Editing a nanobody against ClpS

The target is the Clp protease protein ClpS from Bacteroidota, possibly a single domain of it: MTHYFSNILRDQESPKINPKELEQIDVLEEKEHQIILYNDDVNTFEHVIDCLVKICEHNYLQAEQCAYIVHHSGKCSVKTGSLDELVPKCNALLEEGLSAEVV

The starting nanobody, numbered sequentially rather than by an antibody scheme, is: QVQLVESGGGLVQAGGSLRLSCAASGSISGVFATGWYRQAPGKQRELVAAIFSSGGTLYADSVKGRFTLSRDNAKNTVYLQMNSLKPEDTAVYYCNVLASREYWGQGTQVTVSS

All structures and binding outcomes here are computational estimates, and none has been measured.

The first design combines F32H in the nanobody's CDR1 with L58Q in CDR2, and it is a better predicted binder than the start. F32 lies against the target's F45, I49, E64 and Y68, whereas H32 keeps F45 and hydrogen bonds to E46. Histidine offers a ring with polar nitrogens, which may suit this mix of aromatic and acidic neighbours. Q58 gives up leucine's packing against target Q65 and I69 and only grazes the surface. Neither edit can be credited alone, and both enter the template, the best design so far, on which new edits are made.

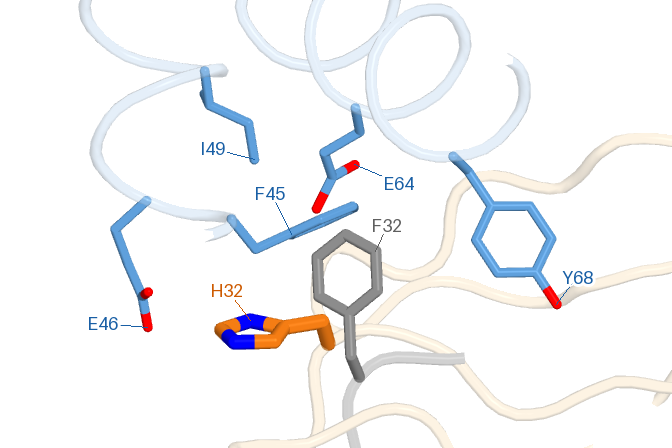
F32H, with the old side chain in gray, the new one in orange, and target residues F45, E46, I49, E64 and Y68 in blue. Each close-up shows one of several predicted models, with close polar atoms joined by dashes; the text follows the consensus of the predictions, so the two can differ.

F52Y, in CDR2, is predicted to be severely damaging. The template's F52 rests against target L61, E64, Q65 and Y68, but the tyrosine design cannot be placed reliably on the target. The only addition is a hydroxyl, so perhaps the site lacks room or a partner for it.

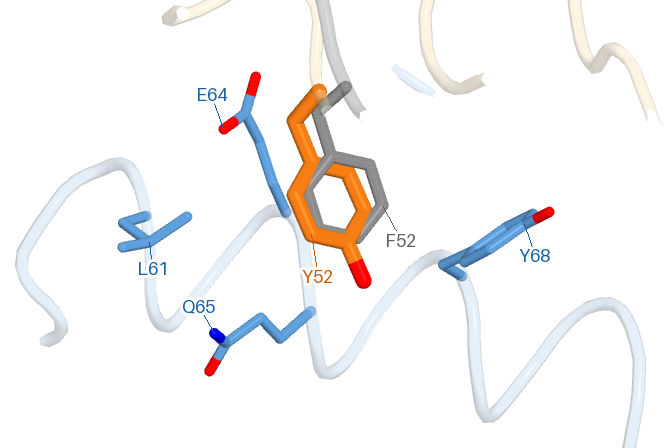
F52Y beside target L61, E64, Q65 and Y68.

Pairing F52M with L98I in CDR3 leaves the ranking about the same. M52 keeps target E64, Q65 and Y68 but loses L61, while I98 meets F45, Y68 and H71 just as leucine does. The binder's H32 and S53 gain hydrogen bonds to E64, and its T57 loses a backbone bond to Q65. Both hydrophobic swaps may be neutral, or they may cancel out. Neither is kept.

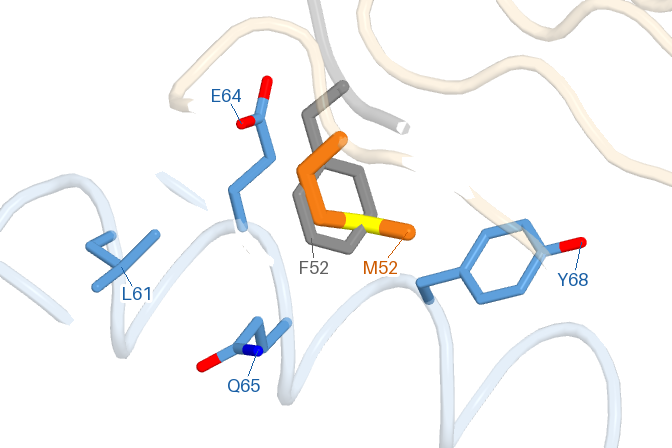
F52M among target L61, E64, Q65 and Y68.

With F52L, the design ranks far higher. Leucine also lets go of target L61 while holding E64, Q65 and Y68, but the telling changes are around it. The binder's S53 and the backbone of S54 gain hydrogen bonds to E64, and Q58 gains one to the backbone of Q65. A compact hydrophobic side chain seems to let CDR2 settle against the target helix better than a ring does. L52 joins the template.

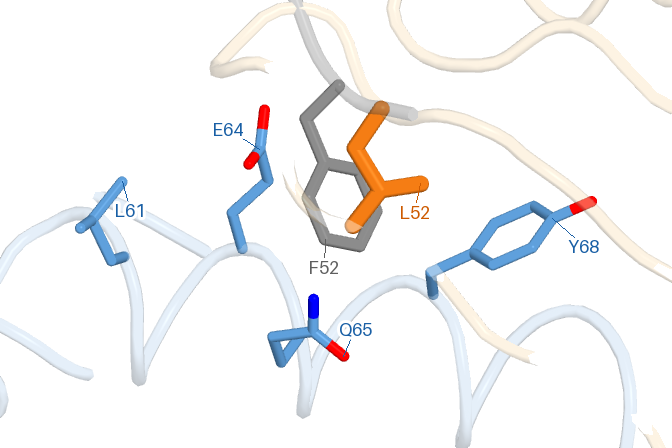
F52L with target L61, E64, Q65 and Y68.

The predicted effect of L98F, in CDR3, is positive. Phenylalanine touches the same target residues as leucine, F45, Y68 and H71, all of them aromatic, and its broad, flat face plausibly fits them more fully. The binder's E102 now also leans against H71, although H32 loses its hydrogen bond to E46. F98 is carried forward.

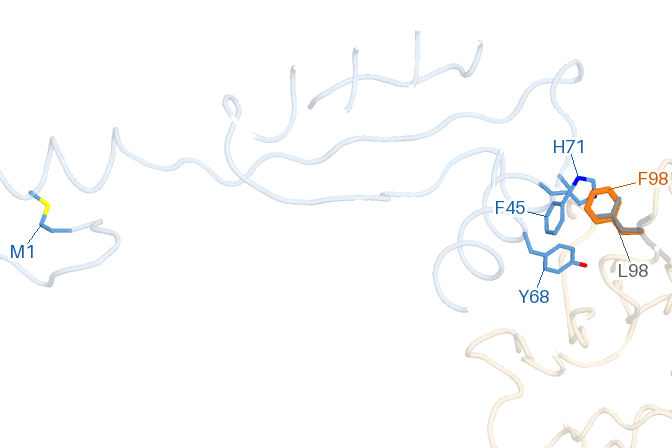
L98F near target M1, F45, Y68 and H71.

E102G, also in CDR3, makes a much poorer predicted binder. The glutamate lies against target H71 and hydrogen bonds to it, and with glycine no dependable binding arrangement emerges. Removing the side chain takes away that partner for the histidine and may also loosen the loop.

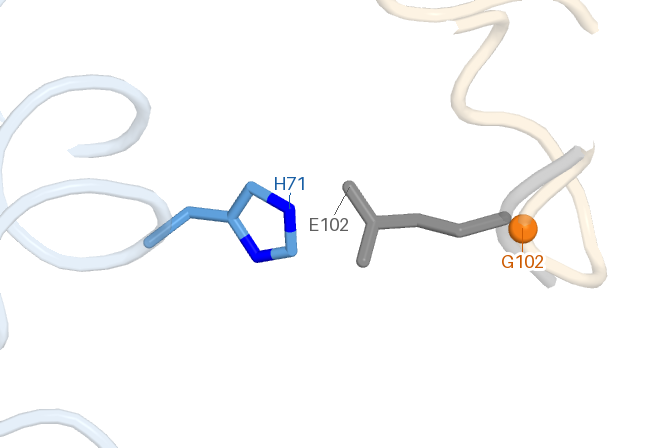
E102G, overlaid on the earlier design's pose, with target H71.

The next design carries H32I in CDR1 and Q58Y in CDR2, and it ranks far worse. In the template, H32 touches target F45, while Q58 is now well connected, hydrogen bonding to Q65 and H72 and resting against Y68. The edited complex is too uncertain to read. Losing the ring at 32 or the amide at 58 could each be responsible.

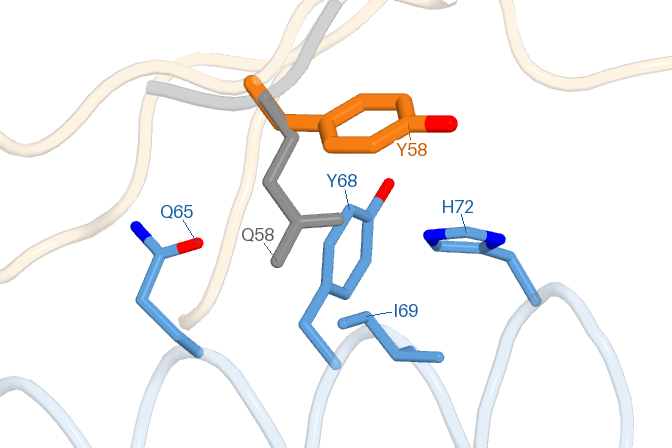
Q58Y, superimposed on the earlier design's pose, with target Q65, Y68, I69 and H72.

For F98P in CDR3, the predicted effect is strongly negative. The phenyl ring that meets target F45, Y68 and H71 is gone, and no convincing complex is found. Proline has little reach and constrains the backbone, so it probably leaves the aromatic patch uncovered and may distort the loop.

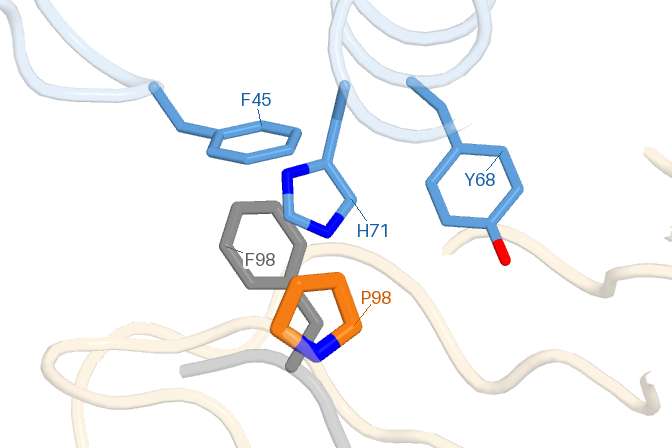
F98P facing target F45, Y68 and H71.

Together, the CDR2 edits S54A and G56E rank lower than the template. A54 retains the backbone hydrogen bond to target E64 but has no hydroxyl for the side-chain bond. E56 reaches L61 and Q65, where glycine only brushes Q65. Meanwhile the binder's S53 and T57 lose backbone bonds to E64 and Q65, and Q58 comes away from Y68. The added contact apparently fails to pay for a weaker polar network, though the edits cannot be judged separately.

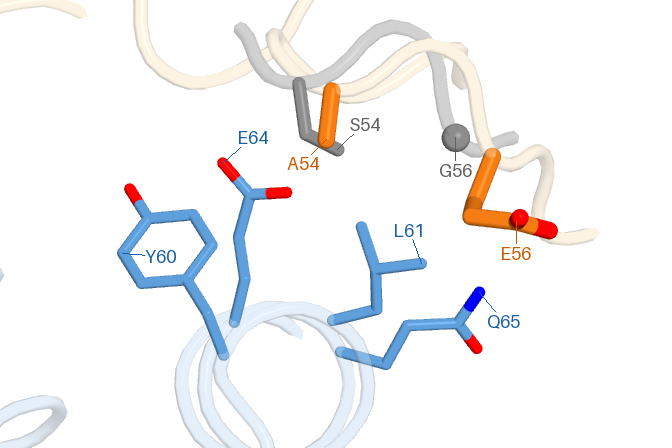
S54A and G56E with target Y60, L61, E64 and Q65.

Q58W, in CDR2, ranks far lower. Glutamine's slim amide can both donate and accept hydrogen bonds, linking target Q65 and H72, whereas the tryptophan design yields no trustworthy placement. The bulky indole is probably unable to fit the same space and make those bonds.

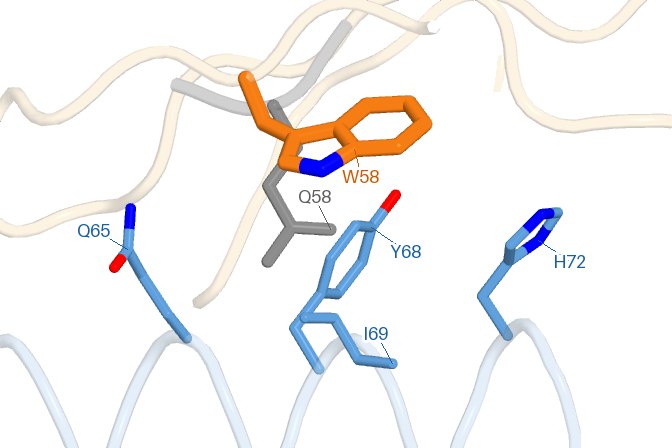
Q58W beside target Q65, Y68, I69 and H72.

Combining H32Q in CDR1 with E102Y in CDR3 is predicted to be very damaging. The edits replace the binder's ring against target F45 and its carboxylate at H71, and how the result would sit on the target is unclear. The drop is consistent with a need for E102, as the glycine design suggests, but H32Q may contribute too.

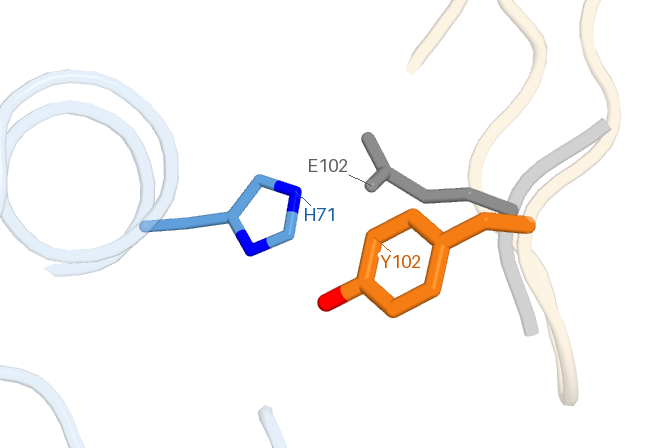
E102Y, laid over the earlier design's pose, with target H71.

T57K, in CDR2, is predicted to be tolerated, ranking about level with the template. Threonine and lysine both hydrogen bond to target Q65 through their backbone, which likely explains why a longer, positively charged side chain matters so little. The template keeps T57.

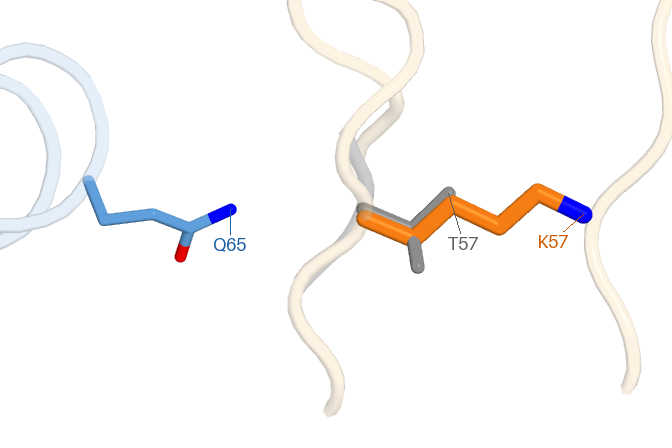
T57K next to target Q65.

A design with T57D in CDR2 and F98L in CDR3 ranks much worse. D57 loses the backbone bond to target Q65 and hardly reaches it, while L98 still meets F45, Y68 and H71. The binder's S53 loses its backbone bond to E64 and E102 packs less against H71, although H32 regains E46 and S54 touches L61. Returning to leucine undoes an earlier gain, but the size of the drop suggests that aspartate hurts too, perhaps by unsettling CDR2 near the acidic E64.

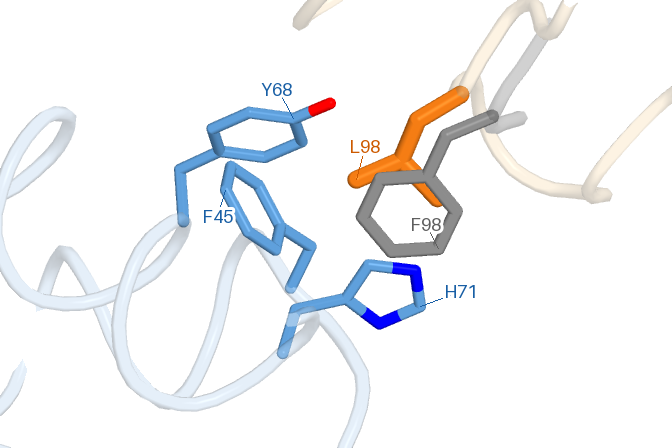
F98L with target F45, Y68 and H71.

The neighbouring CDR2 edits L52V and S53E give a far poorer predicted binder. In the template, L52 lies against target E64, Q65 and Y68, and S53 hydrogen bonds to E64 through both backbone and side chain. The new design has no reliable pose to inspect. Valine may be too short, and glutamate may repel E64, but either could account for the result.

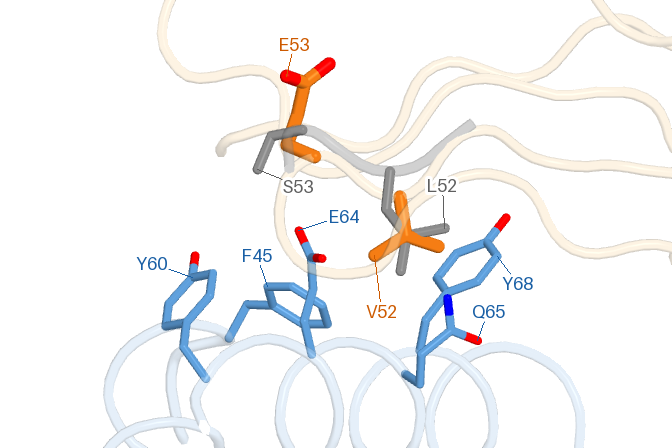
L52V and S53E, set onto the earlier design's pose, with target F45, Y60, E64, Q65 and Y68.

S54Y, in CDR2, ranks worse. Tyrosine spreads over target Y60, L61 and E64 and preserves the backbone bond to E64, but serine's side-chain bond disappears. The design containing A54 loses that same bond, which suggests that a small, well-placed hydroxyl is worth more here than extra packing.

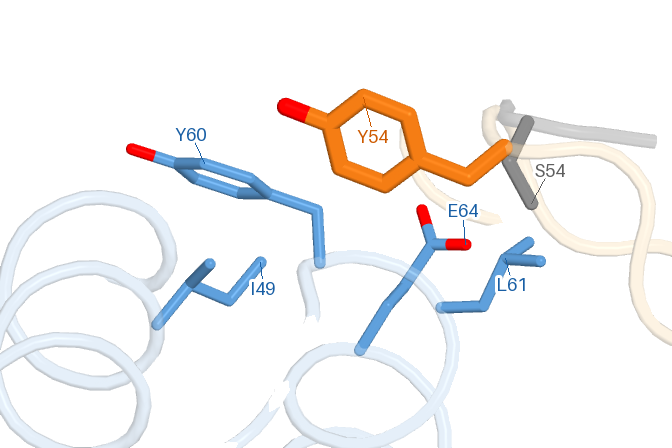
S54Y among target I49, Y60, L61 and E64.

The CDR3 edit F98R is predicted to be highly damaging. Where phenylalanine nestles among target F45, Y68 and H71, arginine produces no credible complex. It can stack against rings, but its charge and flexibility appear ill suited to a site that accommodates leucine and favors phenylalanine.

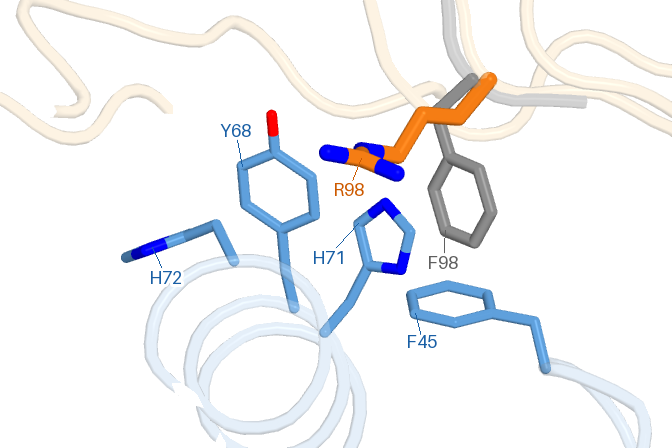
F98R, overlaid on the earlier design's pose, with target F45, Y68, H71 and H72.

With Q58F in CDR2, the predicted effect is sharply negative. Phenylalanine only skims target Q65, giving up glutamine's hydrogen bonds to Q65 and H72 and its contact with Y68. The binder's S53 and T57 also lose their backbone bonds to E64 and Q65. Taken with the tryptophan result, this suggests that Q58 helps hold the whole loop in place in a way that a ring cannot.

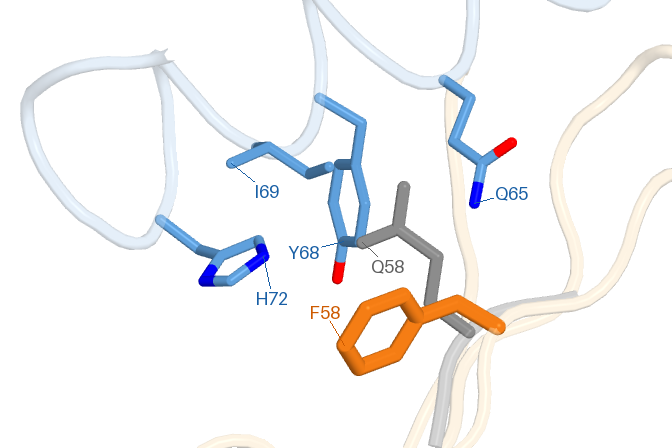
Q58F beside target Q65, Y68, I69 and H72.

The best design overall carries F32H, F52L, L58Q and L98F. It ranks far higher than the start, and its interface is predicted with confidence: QVQLVESGGGLVQAGGSLRLSCAASGSISGVHATGWYRQAPGKQRELVAAILSSGGTQYADSVKGRFTLSRDNAKNTVYLQMNSLKPEDTAVYYCNVFASREYWGQGTQVTVSS

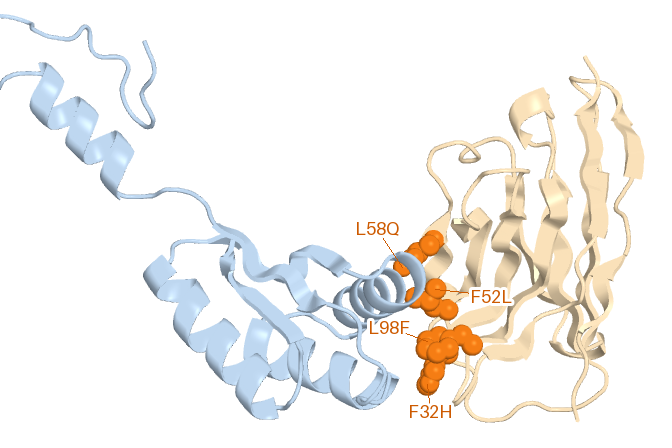
The whole final complex, with the target in pale blue, the binder in pale orange and the side chains that differ from the start as orange spheres.

The predictions favor a binder that covers the target's aromatic patch of F45, Y68 and H71 while hydrogen bonding to E64, Q65, H71 and H72. Target Y68 is central, surrounded by the binder's A33, A50, L52, Q58 and F98 and by framework residues Y37 and L47. Positions 33, 37, 47 and 50 go unedited, so their preferences are unknown. Of the side chains tried, phenylalanine does best at 98 and the medium-sized, hydrophobic leucine at 52. H32 sits against target F45, though its contribution is never isolated.

Around that core, the predictions favor small hydroxyl side chains at binder positions 53 and 54 for target E64, with the clearer evidence at 54. They also favor glutamine at 58 for Q65 and H72, and glutamate at 102 for H71. Position 57 works through its backbone and accepts threonine or lysine. The changes to avoid are aromatic rings at 52, 54 and 58, proline or arginine at 98, and removal of the side chain at 102. New acidic residues in CDR2 also deserve caution, since every design with one ranks lower, although each carries another edit as well.